# Editing a nanobody against acylphosphatase

The starting design is a nanobody that sits against a largely helical, highly charged face of an acylphosphatase from Planctomycetota.

Target sequence: MFAVQVRYYGRVQGVGFRATARDTARGFKLGGWVRNEPDGTVLLHAQGPESEVEAFLADLHERMSRFITREERTSVAASDKFSSRFEILR

Starting nanobody: QVQLQESGGGLEQAGDSLRLSCAASGLTVSYRAMGWFRQAPGKEREFVAYIRGGTGDTYYTNSVKGRFTISRDNAKNTVYLQMNSLKPEDTAVYYCARGTRGYELTSLDDVEYWGQGTQVTVSS

Predicted structure:
């Protein structure tokens, strides 16, 4: 199970980032979540087949690139929750 | 600027093969659905084939299954349609299309970008 977290920096809150991530995720065989962080960043977790996760992250980047100044990606353990659905967390 | 440029069309005889190419610039072909539509004289533009973003699963309209193969070369940023066992009813302008999503590119409403089209003519 391929799983990553990505932290997005820039003008990423208040621009529809989380909704866009959820909508984009519907096009891929993956699960995960996205949330706003208190420090002004957005944190995203994606897990599934590697090709699906990589395509999702690339598509999301294309849609949101004008708002992103930096991304930090970390490999993480897959979660038993969110294995097949993608949710906005509060 | 985004462009989808088709090439490889021409005049063929029934039973022949032809390969269409769609070179993309200003966008990447790997993570959204890419496909081919065609428009025969006097008919509506119709779905032929698409390749899904990510895993690259392929889908075909019934009349071309087993004869046409869509493929994608991510390194060349190019999508292909291999058309074997051509029939006169395959005569049409063929359009490359990029979908709005990674999946499900079977309707005109699903298309974000169109190519200019390339003519394929199949004589009996």
């Amino acid at each position: 199970m391929f799983a990553v977290q990505v932290r997005y920096y820039g003008r990423v809150q208040g621009v529809g980032f989380r909704a866009t991530a959820r909508d984009t995720a519907r096009g891929f065989k993956l699960g995960g979540w996205v949330r706003n962080e208190p420090d002004g960043t957005v944190l995203l977790h994606a897990q599934g087949p590697e090709s699906e996760v990589e395509a999702f992250l690339a598509d999301l980047h294309e849609r949101m690139s004008r708002f992103i100044t930096r991304e930090e990606r970390t490999s993480v353990a897959a979660s038993d929750k969110f294995s097949s659905r993608f949710e906005i967390l509060r | 600027q985004v462009q989808l440029q088709e090439s490889g069309g021409g005049l063929e005889q029934a039973g022949d093969s032809l390969r269409l190419s769609c070179a993309a610039s200003g966008l990447t072909v790997s993570y959204r659905a890419m496909g081919w539509f065609r428009q025969a004289p006097g008919k509506e533009r119709e779905f032929v084939a698409y390749i899904r973003g990510g895993t690259g699963d392929t889908y075909y309209t019934n009349s071309v299954k087993g004869r046409f193969t869509i493929s994608r070369d991510n390194a060349k940023n190019t999508v292909y349609l291999q058309m074997n066992s051509l029939k006169p009813e395959d005569t049409a302008v063929y359009y490359c299309a990029r979908g709005t999503r990674g999946y499900e590119l079977t309707s005109l409403d699903d298309v974000e970008y169109w190519g200019q089209g390339t003519q394929v003519t199949v004589s009996s």

Numbering is sequential along each chain, with no antibody scheme applied. All three binding loops take part. CDR1 lies along the target helix carrying Asp59 and Glu62, CDR2 meets target Gly27, Lys29 and Glu52, and CDR3 reaches target Gly27, Glu62 and Arg63. Every structure and outcome here is a model's prediction, not a measurement.

Each mutant is compared with its parent, the best design so far. Edits are always in the nanobody.

## 1. Arg32Asn, Arg52Trp and Tyr103His

Problem: What do Arg32Asn, Arg52Trp and Tyr103His do together?

Solution: They are predicted to be deleterious. In the parent, Arg32 forms salt bridges with target Asp59 and Glu62, Arg52 forms one with target Glu52, and Tyr103 rests on target Gly27. The mutant cannot be placed reliably, but removing positive charges that face acidic residues is a plausible cost.

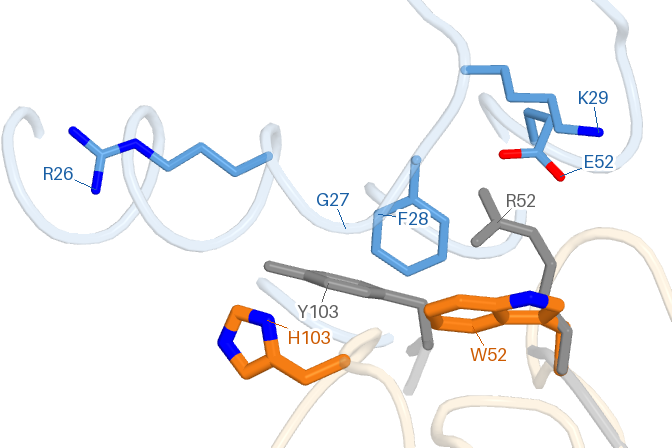
Arg52Trp and Tyr103His near target Gly27, Lys29 and Glu52, with old side chains gray, new ones orange and target residues blue. In every panel, a dashed line is a polar contact in that particular model; the text goes by what most predictions agree on, which may be fewer bonds.

## 2. Thr55Asn

Problem: How does Thr55Asn, one small polar residue for another, fare in CDR2?

Solution: The modelled interface deteriorates. Thr55 lies against target Glu52 and hydrogen-bonds to it through both side chain and backbone. Asparagine may fit differently in this parent, but the mutant's pose is too uncertain to say how.

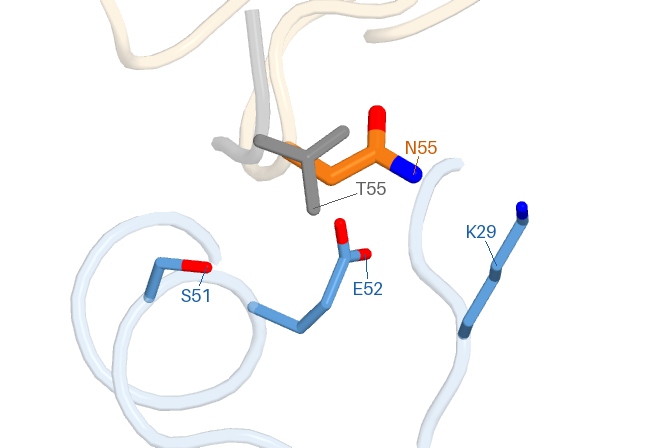
Thr55Asn beside target Lys29, Ser51 and Glu52.

## 3. Arg52His, Gly102Lys and Tyr103Leu

Problem: What follows from Arg52His, Gly102Lys and Tyr103Leu?

Solution: The set is computed to be unfavorable, with no dependable pose. Besides its salt bridge, Arg52 lies along target Lys29 and hydrogen-bonds to the backbone of target Gly27. A shorter, mostly neutral histidine probably cannot do all this, though the CDR3 edits beside that glycine may also contribute.

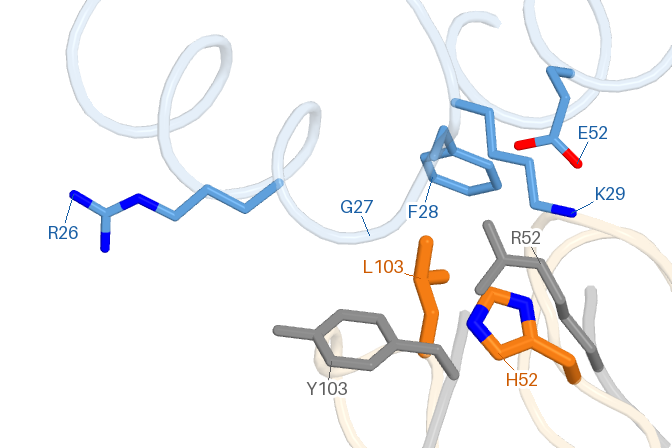
Arg52His and Tyr103Leu near target Gly27, Lys29 and Glu52.

## 4. Asp57Glu and Arg101Gly

Problem: Asp57Glu lengthens a CDR2 acid, and Arg101Gly removes a CDR3 side chain. What happens?

Solution: The modelled interface improves, and this mutant becomes the parent. Glu57 keeps the salt bridge to target Lys29, although it approaches the like-charged target Glu52. Position 101 still only grazes target Arg63, while nanobody Arg32 gains packing against target Asp59. Longer reach or less positive charge near Arg63 could help, but neither edit is tested alone.

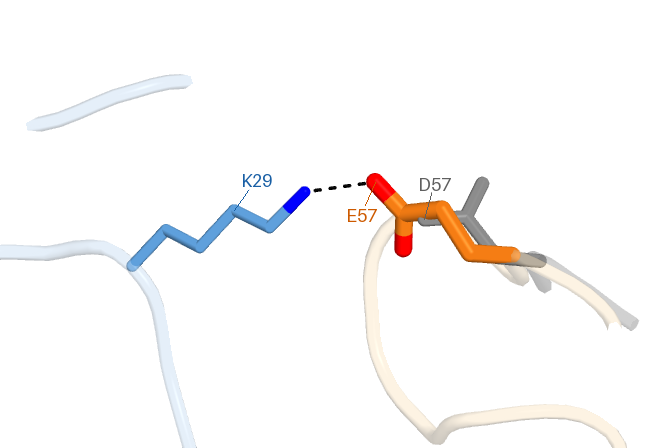
Asp57Glu beside target Lys29.

## 5. Tyr31Asn, Gly54Leu and Gly102Ser

Problem: What if Tyr31Asn, Gly54Leu and Gly102Ser alter all three loops?

Solution: The prediction is strongly deleterious, and the mutant's placement is unresolved. Tyr31 spreads across target Ala55, Ala58, Asp59 and Glu62, hydrogen-bonding to the last. Asparagine cannot cover as much surface, and side chains replacing the glycines may crowd the target.

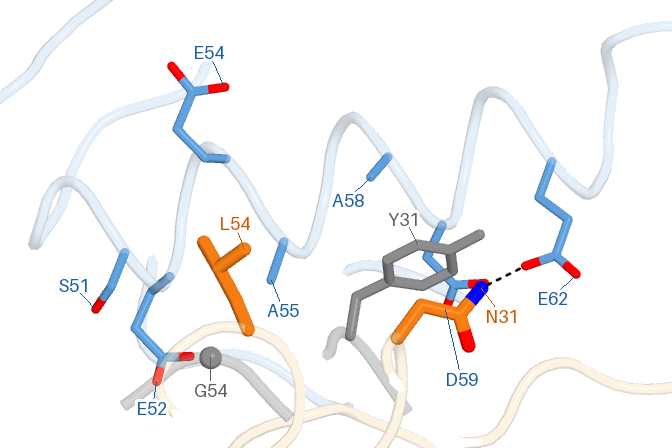
Tyr31Asn and Gly54Leu near target Glu52, Ala55, Ala58, Asp59 and Glu62.

## 6. Tyr31Trp, Arg52Glu and Gly54Arg

Problem: How do Tyr31Trp, Arg52Glu and Gly54Arg compare with the parent?

Solution: They are computed to be highly unfavorable. Arg52Glu puts an acid where the parent pairs with target Glu52, plausibly turning attraction into repulsion. The other edits add bulk near target Ala55, and without a trustworthy pose the causes remain open.

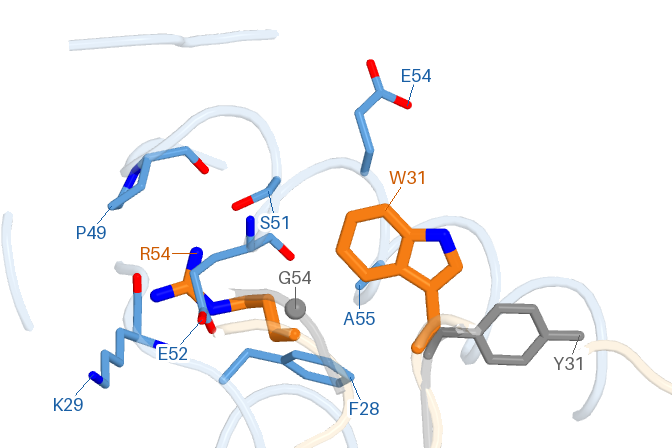
Tyr31Trp and Gly54Arg near target Phe28, Ser51, Glu52 and Ala55.

## 7. Thr100Trp and Gly101Asp

Problem: What comes of the neighboring CDR3 edits Thr100Trp and Gly101Asp?

Solution: The modelled interface deteriorates sharply. The parent's Thr100 hydrogen-bonds through its backbone to target Arg63, which Gly101 just brushes. A bulky ring and the loss of a flexible glycine might reshape this stretch, though no reliable structure shows it.

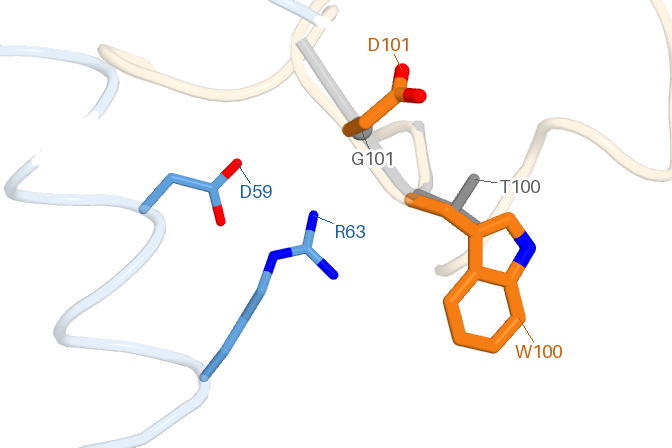
Thr100Trp and Gly101Asp beside target Asp59 and Arg63.

## 8. Gly54Phe, Thr55Asp and Tyr103Glu

Problem: Where do Gly54Phe, Thr55Asp and Tyr103Glu take the design?

Solution: The combination is predicted to be severely deleterious, leaving the new contacts unknown. Gly54 sits close to target Phe28, Ser51, Glu52 and Ala55, where a phenyl ring may not fit. The new acids replace residues touching target Glu52 and Gly27, and their effects cannot be separated from the ring's.

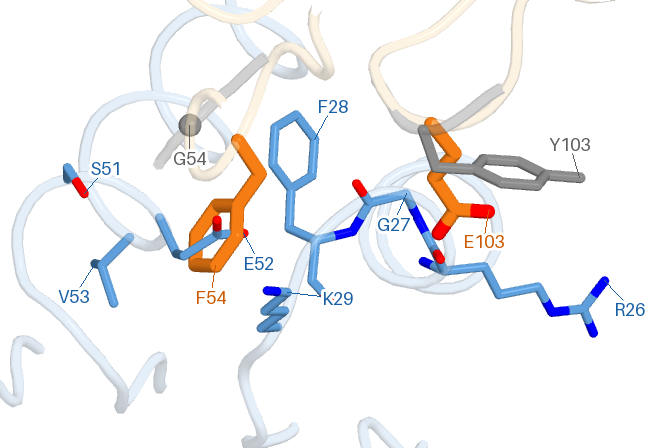
Tyr103Glu and Gly54Phe near target Gly27, Phe28, Ser51 and Glu52.

## 9. Gly54Val, Glu57Gly and Tyr103Trp

Problem: What should we expect from Gly54Val, Glu57Gly and Tyr103Trp?

Solution: The computed result is very unfavorable, and no clear pose emerges. Glu57Gly removes the carboxylate that pairs with target Lys29. Valine may also strain the glycine-rich CDR2, while tryptophan needs more room beside target Gly27.

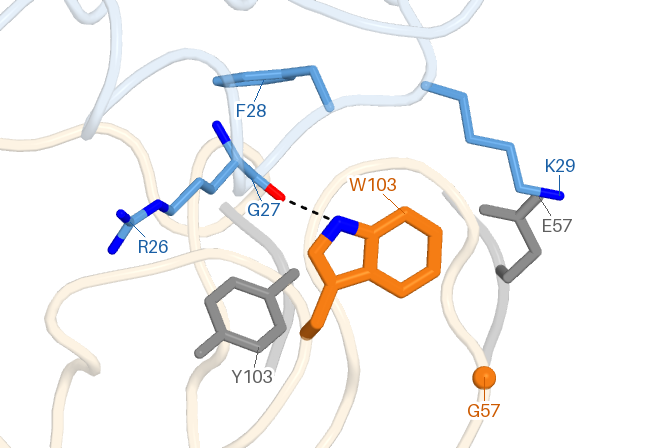
Tyr103Trp and Glu57Gly near target Arg26, Gly27 and Lys29.

## 10. Gly53Asp and Gly102Leu

Problem: What happens when Gly53Asp and Gly102Leu give two glycines side chains?

Solution: The modelled interface deteriorates greatly. Gly53 skims target Phe28 and Glu52, and Gly102 skims target Gly27 and Phe28. The mutant's arrangement is uncertain, but these glycines may matter by letting the loops come close, and aspartate could also repel target Glu52.

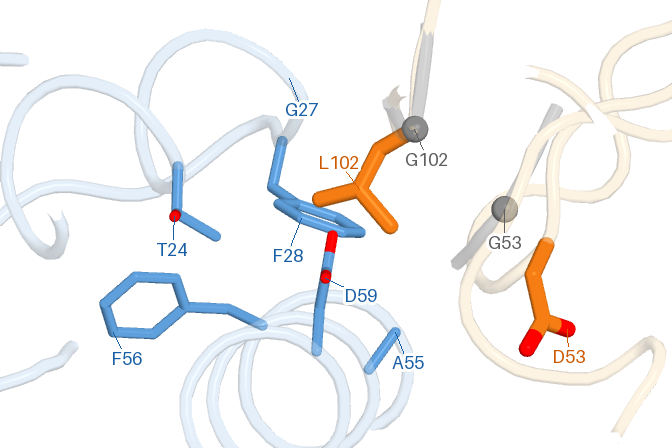
Gly102Leu and Gly53Asp near target Gly27, Phe28, Ala55 and Asp59.

## 11. Arg52Thr and Gly101Arg

Problem: Arg52Thr removes one arginine and Gly101Arg restores another. What is the net effect?

Solution: The pair is predicted to be strongly deleterious and yields no credible placement. Threonine cannot reproduce the salt bridge from Arg52 to target Glu52, and Arg101 hardly meets the target in the starting design. Net charge is unchanged, suggesting that where a charge sits matters.

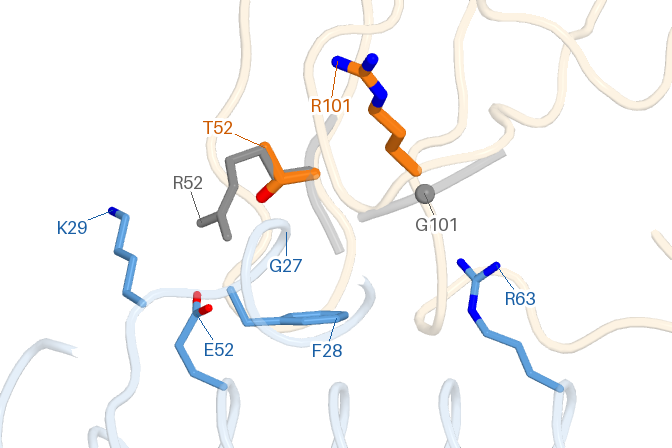
Arg52Thr and Gly101Arg near target Gly27, Lys29, Glu52 and Arg63.

## 12. Thr55Asn and Thr100Arg

Problem: How does Thr55Asn fare alongside Thr100Arg?

Solution: This pair is computed to be favorable, and both edits carry forward. Asn55 loses threonine's side-chain hydrogen bond to target Glu52 but keeps the backbone bond and packing. Arg100 retains the backbone bond to target Arg63, and nanobody Glu57 no longer sits near target Glu52, possibly easing repulsion. Thr55Asn alone is unfavorable in mutant 2, so Arg100 or the changed parent may account for the difference.

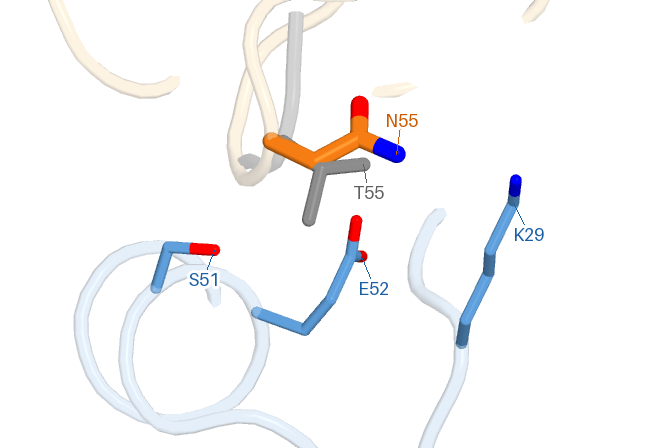
Thr55Asn with target Lys29, Ser51 and Glu52.

## 13. Asn55Ser

Problem: What does Asn55Ser do at the same CDR2 position?

Solution: It is predicted to be neutral, so the parent keeps Asn55. Serine retains the backbone bond to target Glu52 and adds hydrogen bonds to target Ser51 and Glu52, but gives up asparagine's packing. The gains and losses may roughly cancel.

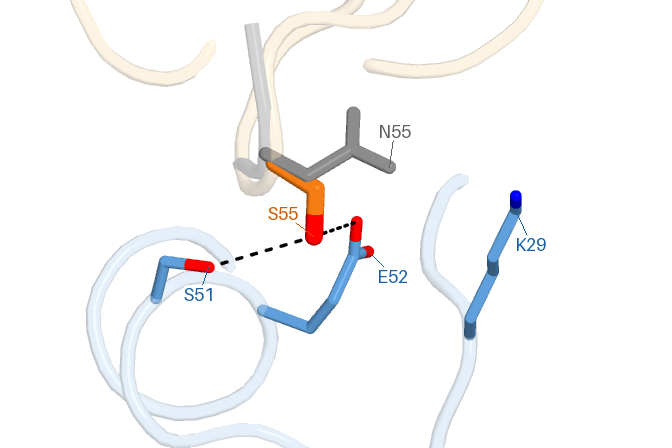
Asn55Ser beside target Lys29, Ser51 and Glu52.

## 14. Tyr103Gln

Problem: Tyr103Gln exchanges a CDR3 ring for a flexible amide. How does the design respond?

Solution: The modelled interface improves, and Gln103 joins the parent. Tyrosine leans on target Arg26 and Gly27, whereas glutamine stays against Gly27 and hydrogen-bonds to the Arg26 backbone. An amide may suit the exposed backbone at this helix end better than a ring does.

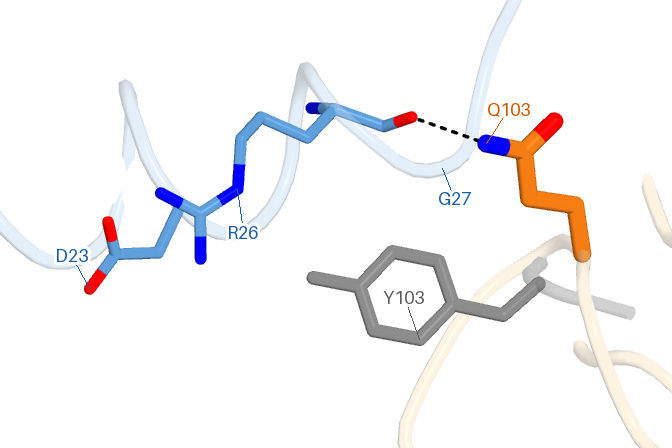
Tyr103Gln beside target Asp23, Arg26 and Gly27.

## 15. Thr28Ser, Asn55Asp and Glu104Tyr

Problem: What results from Thr28Ser, Asn55Asp and Glu104Tyr?

Solution: They are predicted to be beneficial, and all are kept. Asp55 gains a salt bridge to target Lys29 and holds the backbone bond to target Glu52 despite their like charges. Nanobody Gln103 loses its bond to target Arg26. The new bridge is a plausible cause, but nanobody positions 28 and 104, with no lasting target contact before or after, could act indirectly.

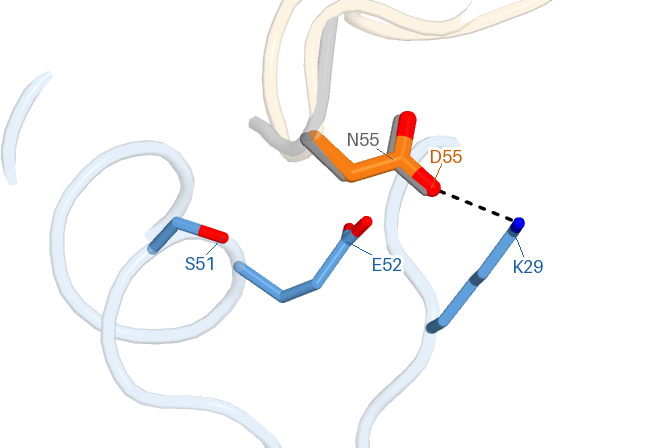
Asn55Asp beside target Lys29, Ser51 and Glu52.

## 16. Asp55Ser, Glu57Asp and Glu112Phe

Problem: What is the effect of Asp55Ser, Glu57Asp and Glu112Phe?

Solution: The mutant is computed to be unfavorable, and the parent stands. Ser55 keeps the backbone bond to target Glu52 but loses the bridge to target Lys29, which may explain the decline. Asp57 still pairs with that lysine, and neither residue at CDR3 position 112 touches the target consistently.

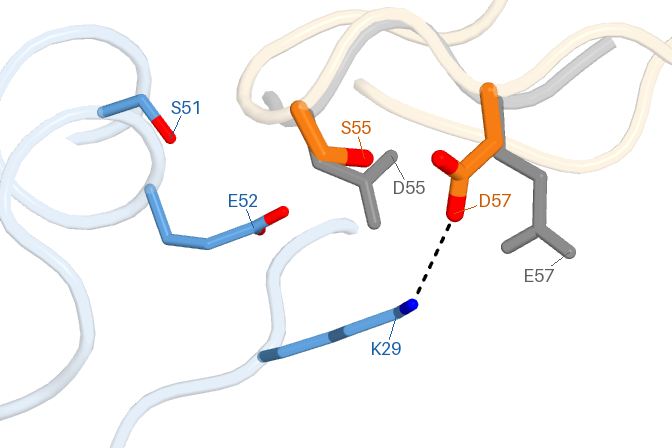
Asp55Ser and Glu57Asp beside target Lys29, Ser51 and Glu52.

## What this target wants from a binder

The best design is mutant 15, predicted to be far better than the start, with a confidently modelled interface. It carries Thr28Ser, Thr55Asp, Asp57Glu, Thr100Arg, Arg101Gly, Tyr103Gln and Glu104Tyr.

Final nanobody: QVQLQESGGGLEQAGDSLRLSCAASGLSVSYRAMGWFRQAPGKEREFVAYIRGGDGETYYTNSVKGRFTISRDNAKNTVYLQMNSLKPEDTAVYYCARGRGGQYLTSLDDVEYWGQGTQVTVSS

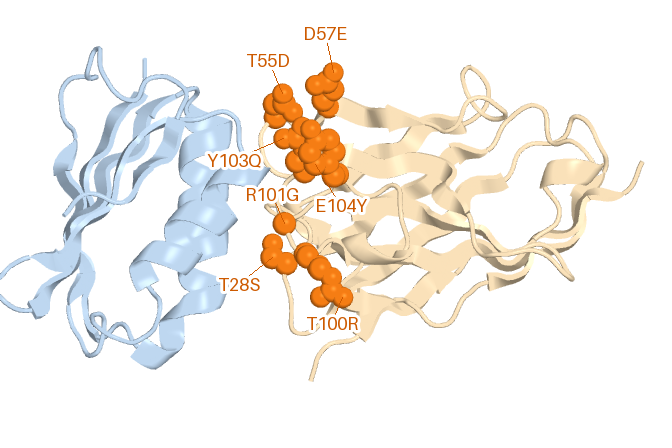
The whole final complex, with the target pale blue, the nanobody pale orange and side chains that differ from the start as orange spheres.

The predictions favor charges matched locally. Nanobody Arg32 pairs with target Asp59 and Glu62, Arg98 with target Glu62, and Arg52 with target Glu52, while the nanobody acids Asp55 and Glu57 share target Lys29.

Around these pairs, the favored nanobody has an aromatic Tyr31 lying on the target helix, an amide at 103 against target Gly27, and backbone hydrogen bonds from positions 55 and 100 to target Glu52 and Arg63. The preference at position 55 appears to depend on context, since asparagine and aspartate each occur in both favorable and unfavorable mutants.

The predictions disfavor mutants that replace nanobody Tyr31, Arg32 or Arg52, remove the acid at 57, or add side chains at Gly53, Gly54 or Gly102. Those edits always come with others, so each warning is an inference, but together they favor keeping the salt bridges and leaving glycine where the loops pass close to the target.